# Designing a minibinder against a DUF3630 family protein

The site on this DUF3630 family protein from Alteromonadales poses a mixed chemical problem. A tyrosine and a glycine-alanine loop offer surfaces for packing, while nearby acidic and basic side chains need polar partners. Every structure and outcome here is computed, and none comes from a binding experiment.

Target sequence: MQQINKVDLENNNLLLITFKQMWDQDDISDLSELIFSQFDGARIIEAVTGADRQYYRFNYHNEYLILHFESYSNACWLEPEDQQSSEKIADIGRYLQHNII

Starting design, an 85-residue minibinder: MSRRERRRRRLERLLRELADFLARARRILARNTLLVEKYGREVEEEDEEARERFEEAVEAFEKDEERFEKLLLRHFEMIEEVLAQ

Computed backbone of the complex, before any changes:
């Protein structure tokens, strides 16, 4: 069972997320469910799957955000769709950090 | 938007993703090569602690190569699926 390892907020517009175990492309759906279970109010608008990446565009309190996964580098990050500073990303970061075991 | 336009946009996205994947792979390969060379030199200089780091670097490089090959195949498979439609 995978767990969130670390959450880093950069410039209030980029949330870097790492997991405790290495993961593959086929694990991304479970990882996304883990992340979205840590806070309320997200409505997923679009999920796009590529060969080595996947992203989820979602609305959270009237902001559009994108959760990205890139499996080759085991990268996971959250950013606003319009690339502006977002208090909503900072809020999500605090929720994710609070639930790190 | 037409079926042909949707197919073209999907193909363009997959090709951009492949190009981005290859650029990342090039950077990772360069890093892996530098680490193996660094620790290999430390082993030659009789730094006993470096042997373990060297062996770990080689193993990590081999695992990365395996992941690269698997994902490269998946990129071509998805592109081929779009081209077959």
């Amino acid at each position: 069972m995978q767990q969130i390892n670390k959450v880093d907020l950069e410039n209030n517009n980029l949330l870097l997320i790492t997991f405790k175990q290495m993961w593959d492309q086929d694990d991304i759906s479970d990882l996304s469910e883990l992340i979205f279970s840590q806070f309320d109010g997200a409505r997923i608008i679009e999920a796009v799957t590529g060969a080595d990446r996947q992203y989820y565009r979602f609305n959270y309190h009237n902001e559009y955000l994108i959760l990205h996964f890139e499996s080759y580098s085991n990268a996971c990050w959250l950013e606003p769709e319009d690339q502006q500073s977002s208090e909503k990303i900072a809020d999500i970061g605090r929720y994710l950090q609070h639930n790190i075991i | 938007m037409s079926r042909r336009e949707r197919r073209r946009r999907r193909l363009e996205r997959l090709l951009r993703e492949l190009a981005d994947f290859l650029a990342r792979a090039r950077r990772i390969l360069a890093r892996n090569t530098l680490l193996v060379e660094k620790y290999g030199r430390e082993v030659e200089e009789e730094d006993e602690e470096a042997r373990e780091r060297f062996e770990e670097a080689v193993e990590a490089f081999e695992k990365d190569e395996e992941r690269f090959e698997k994902l490269l195949l998946r990129h071509f498979e998805m592109i081929e699926e779009v081209l077959a439609q």

Binder helices 1 and 2 face the target's loop residues G50, A51, D52, S71 and Y72, and its strand residues R53 and E70. All mutations are in the binder, and each variant is made from, and compared with, the best design so far.

## Variant 1

Q: How do F68S and L71P, both in helix 2, affect predicted binding?

A: It is greatly reduced, and no reliable binding pose emerges. Binder F68 and L71 both pack against target Y72, and L71 also meets target D52. Serine offers less nonpolar surface, and proline probably distorts the helix.

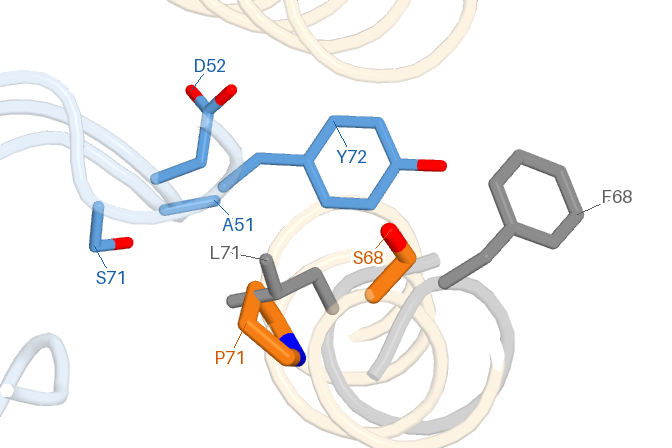
L71P and F68S overlaid on the earlier pose near target D52 and Y72, with old side chains gray, new ones orange and target residues blue. Here and below, any dashes link polar atoms that lie close in one sampled model; some don't hold up in repeat predictions, and the text doesn't count them.

## Variant 2

Q: What follows from D20L in helix 1 and D64L in helix 2?

A: The variant ranks far worse and cannot be placed confidently. Binder D20 forms a salt bridge with target R53, and D64 hydrogen-bonds to target Y72. Leucine can do neither, which may explain the loss.

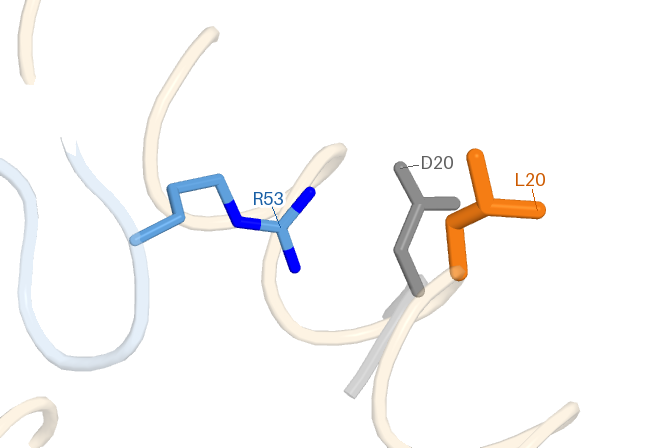
D20L beside target R53, overlaid on the earlier pose.

## Variant 3

Q: How does helix 2 take L71V and R74N?

A: The pair is predicted to weaken binding greatly. Valine keeps leucine's contacts with target D52 and Y72. Asparagine loses arginine's contact with target Q25, but still touches target A51 and hydrogen-bonds to its backbone. The pose shifts, and binder F21 and H75 stop packing on target D52, suggesting that shorter side chains seat the helices differently.

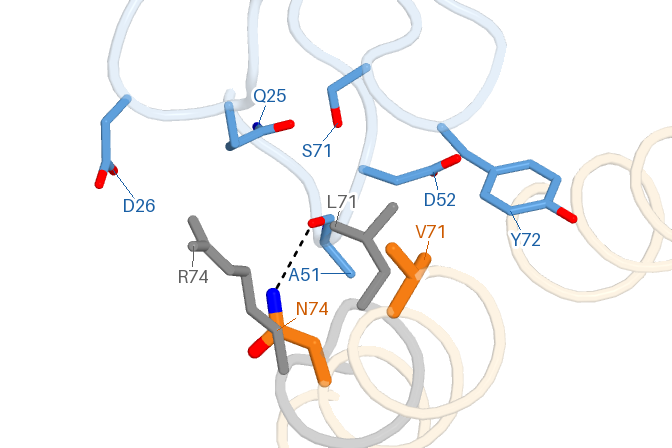
L71V and R74N near target Q25, A51, D52 and Y72.

## Variant 4

Q: What happens with E17D and R24T in helix 1, plus K70H in helix 2?

A: Predicted binding is much reduced, leaving the pose uncertain. Binder E17 lies against target R53, while binder K70 only grazes target D24. Threonine cannot reproduce binder R24's salt bridge with target E70, one plausible cause.

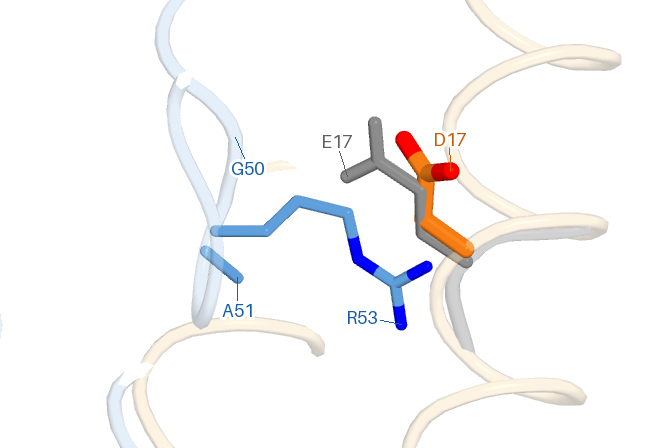
E17D near target A51 and R53, overlaid on the earlier pose.

## Variant 5

Q: How do the charge changes E17Q and R67E fare?

A: They rank far worse, with no dependable pose. Glutamine removes a negative charge lying near both D52 and R53 of the target. Binder R67, in helix 2, packs on target Y72 and donates a hydrogen bond to the target's S71 backbone, which glutamate is ill suited to do.

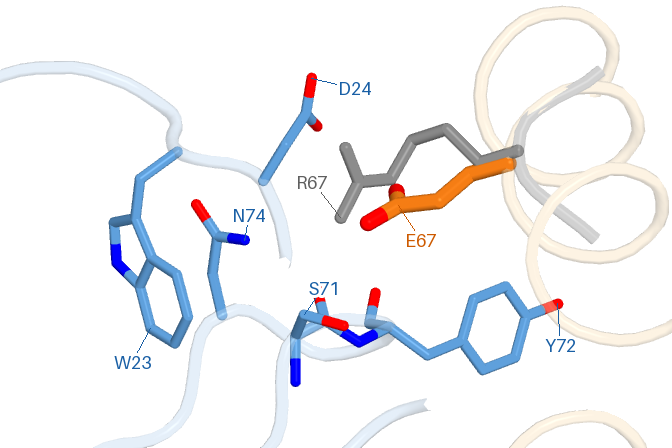
R67E near target S71 and Y72, overlaid on the earlier pose.

## Variant 6

Q: What do K63R, D64N and M78F do in helix 2?

A: They are predicted to improve binding, and this variant becomes the best design so far. Binder R63 brushes target M22, where lysine has no steady contact. N64 makes a backbone hydrogen bond with target Y72, replacing aspartate's hydrogen bond and packing, and binder R74 loses target Q25. Like methionine, F78 covers target G50 and A51. A flat ring may suit these small residues, though no mutation can be credited alone.

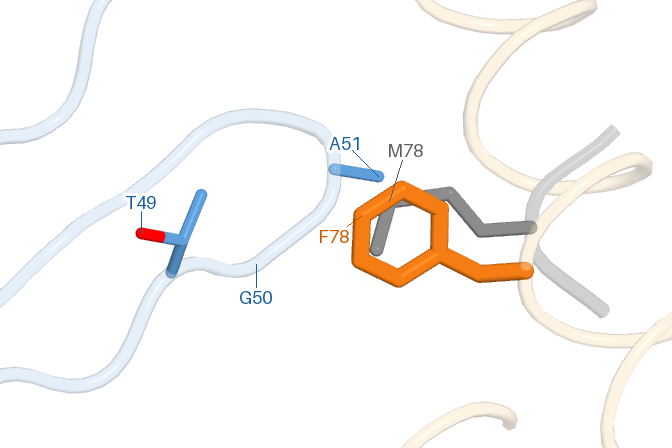
M78F beside target T49, G50 and A51.

## Variant 7

Q: What is the result of combining F21Y, F68L and H75Y?

A: The model finds no convincing pose, and the variant ranks far worse. Binder F21, in helix 1, and F68 both contact target Y72, while H75 packs on target A51 and hydrogen-bonds to D52. The larger tyrosines may crowd these loops.

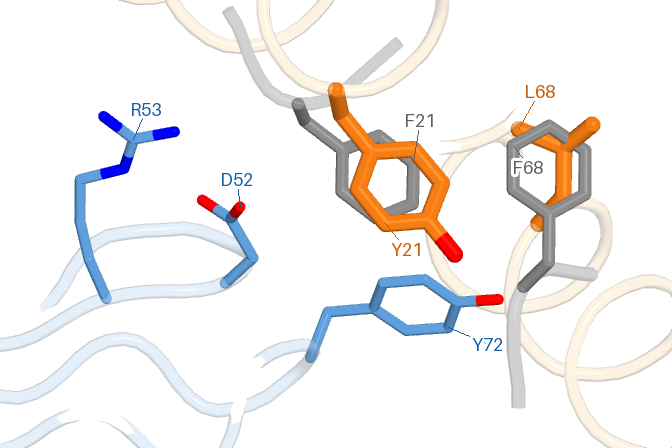
F21Y and F68L near target D52 and Y72, overlaid on the earlier pose.

## Variant 8

Q: How does the design respond to E17I, F21Y and L71Y?

A: Predicted binding is sharply reduced, and the placement becomes unreliable. Isoleucine removes the charge of binder E17 beside target R53. Binder F21 and L71 both pack against target D52 and Y72, where there may be too little room for two tyrosines.

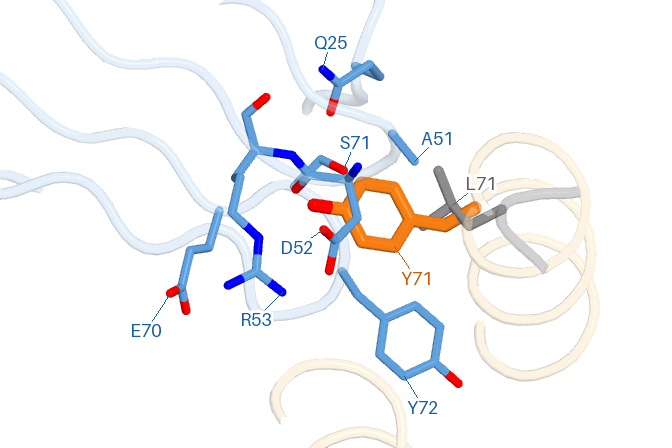
L71Y near target D52 and Y72, overlaid on the earlier pose.

## Variant 9

Q: What comes of R24F and I28F in helix 1?

A: These mutations are predicted to impair binding severely, with no trustworthy pose. Binder R24 now forms salt bridges with both D52 and E70 of the target, which phenylalanine cannot replace. A ring may also fit poorly where binder I28 meets target Y72.

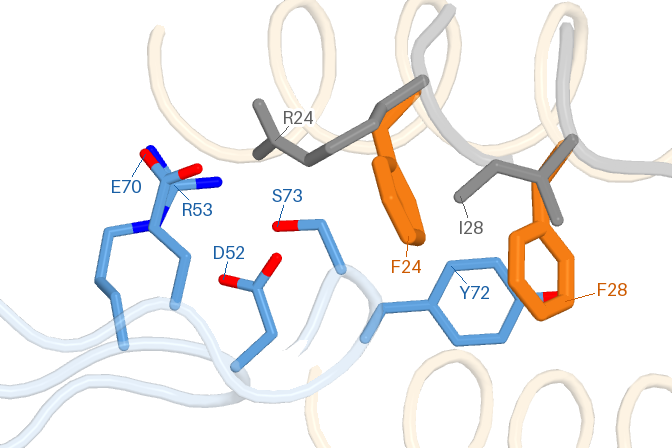
R24F and I28F near target D52, E70 and Y72, overlaid on the earlier pose.

## Variant 10

Q: Where do E17A and N64P leave the design?

A: It ranks far worse and has no clear pose. Alanine probably gives up binder E17's packing on target R53. Proline lacks a backbone NH and may bend helix 2 where N64 bonds with target Y72.

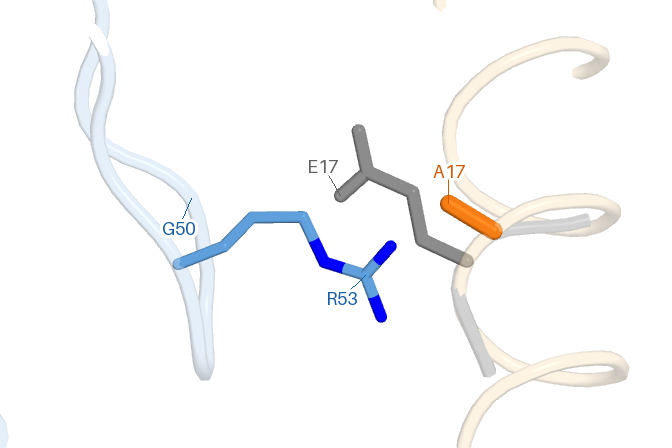
E17A near target G50 and R53, overlaid on the earlier pose.

## Variant 11

Q: What is the effect of R24K, R67K and R74D?

A: Binding is predicted to weaken greatly, and no pose is credible. Binder R24 pairs with target D52 and E70. In the best design so far, R67 hydrogen-bonds to the target backbone at S71 and Y72, and R74 does so at G50 and A51. Lysine lacks arginine's broad, forked tip, and aspartate reverses the charge.

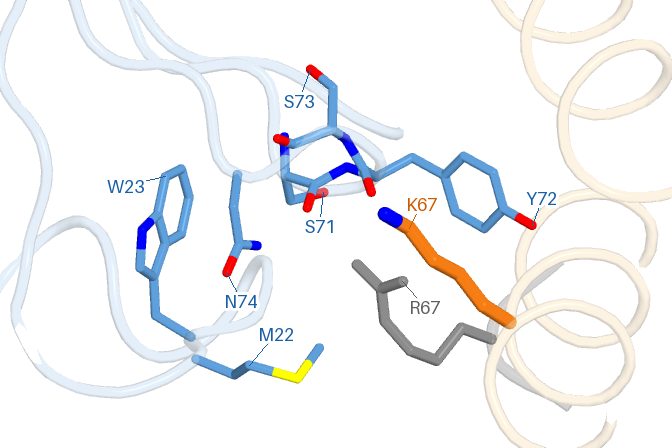
R67K near target S71 and Y72, overlaid on the earlier pose.

## Variant 12

Q: How do R63Q, N64D and F68D perform in helix 2?

A: They rank far worse, leaving the binder's position in doubt. Binder R63 makes only a marginal contact with target M22, and D64 is tolerated in the starting design. Suspicion therefore falls on F68D, which swaps a ring for a charge beside target Y72, though it is not tested alone.

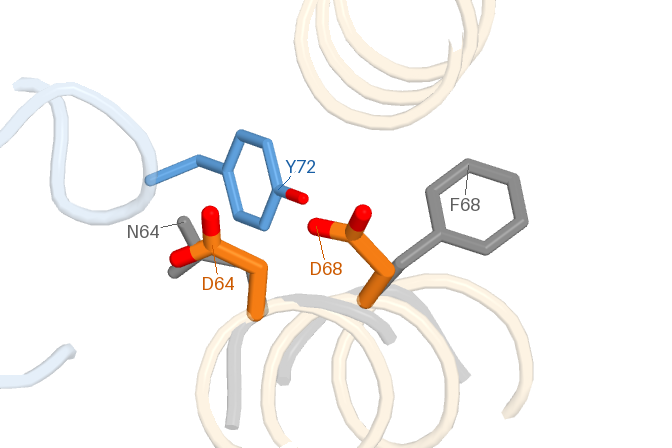
N64D and F68D beside target Y72, overlaid on the earlier pose.

## Variant 13

Q: What results from E17D together with F78M?

A: Predicted binding is reduced. Binder D17 trades glutamate's packing and backbone hydrogen bond with target R53 for a salt bridge. Methionine still covers target G50 and A51, and binder R24 gains packing on target E70. The contacts do not clearly explain the decline, although it fits a preference for phenylalanine at 78.

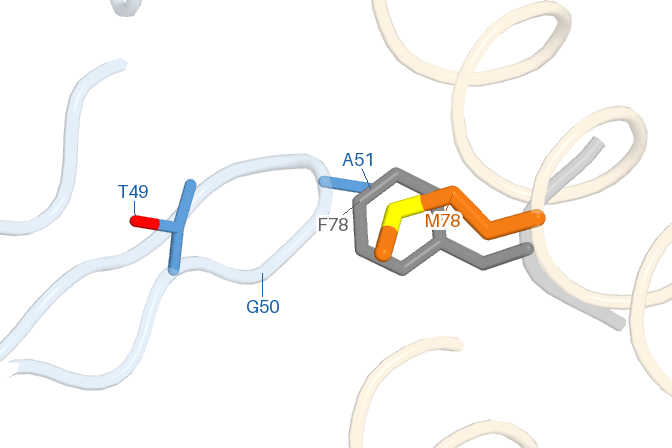
F78M beside target T49, G50 and A51.

## Variant 14

Q: How do F21K, R24L and N64F change the prediction?

A: The variant ranks far worse and lacks a reliable pose. Lysine replaces the ring that packs on target D52 and Y72, and leucine removes the charge serving target D52 and E70. Phenylalanine at binder position 64 may also crowd target Y72.

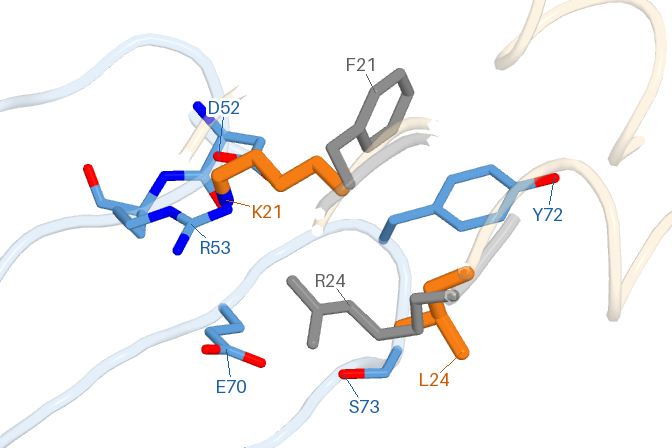
R24L and F21K near target D52, E70 and Y72, overlaid on the earlier pose.

## Variant 15

Q: What happens with A25V in helix 1 and F68A in helix 2?

A: The pair is predicted to strengthen binding and is carried forward. Both positions pack on target Y72 before and after, so shifting bulk from one helix to the other may seat the tyrosine better. The gain comes even though binder D20 loses its salt bridge with target R53.

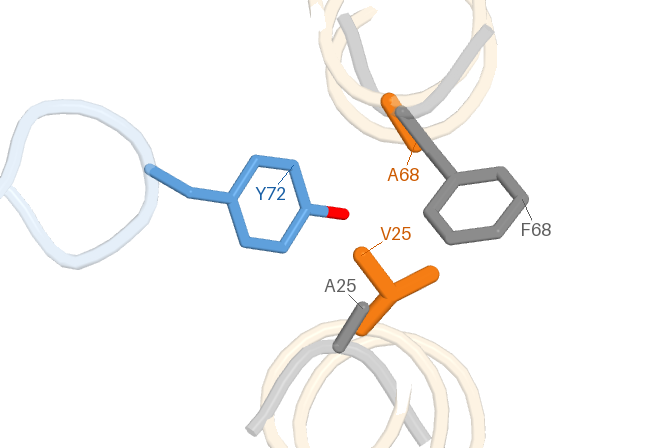
A25V and F68A beside target Y72.

## Variant 16

Q: What do R24K and R67M do to predicted binding?

A: It is greatly reduced, with no well-supported pose. Methionine cannot supply binder R67's side-chain hydrogen bonds to the target backbone at S71 and Y72. Lysine keeps the charge at binder position 24 but may span target D52 and E70 less well.

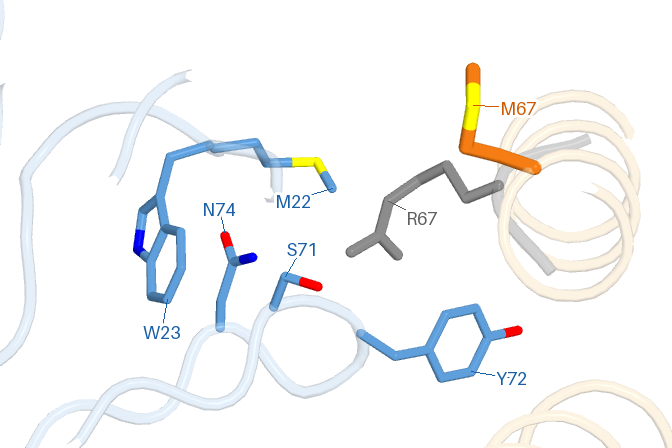
R67M near target S71 and Y72, overlaid on the earlier pose.

## The final design

Variant 15 is the best overall. It carries A25V, K63R, D64N, F68A and M78F, ranks far better than the start, and has a confidently predicted interface.

Final sequence: MSRRERRRRRLERLLRELADFLARVRRILARNTLLVEKYGREVEEEDEEARERFEEAVEAFERNEERAEKLLLRHFEFIEEVLAQ

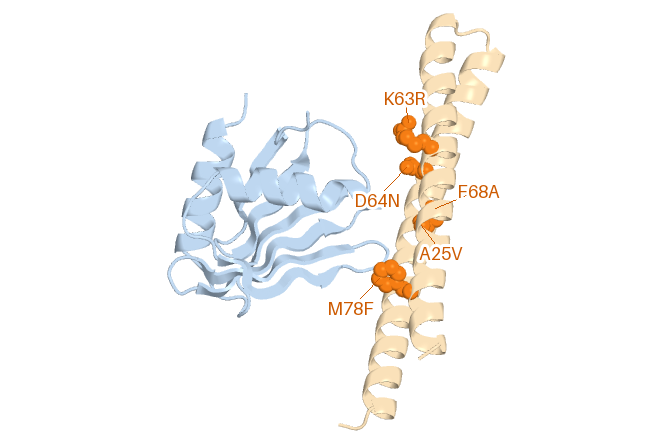
The final complex, with the target pale blue, the binder pale orange and side chains that differ from the start as orange spheres.

## What this target wants

The predictions favor surrounding target Y72 with nonpolar side chains: binder F21, V25, I28, A68 and L71, with polar N64 alongside. Position 68 can be small, at least when paired with V25. Over target G50 and A51, they favor a hydrophobic residue at 78, possibly best an aromatic one.

The favored polar contacts come from binder R24 bridging target D52 and E70, R67 and R74 bonding to loop backbones, H75 bonding to target D52, and E17 resting against target R53. Binder D20's salt bridge appears dispensable.

The predictions argue against replacing arginines 24, 67 and 74, putting proline in helix 2, enlarging positions 21, 28 or 71, and placing an acid at 68. Since every variant combines mutations, each of these preferences remains an inference.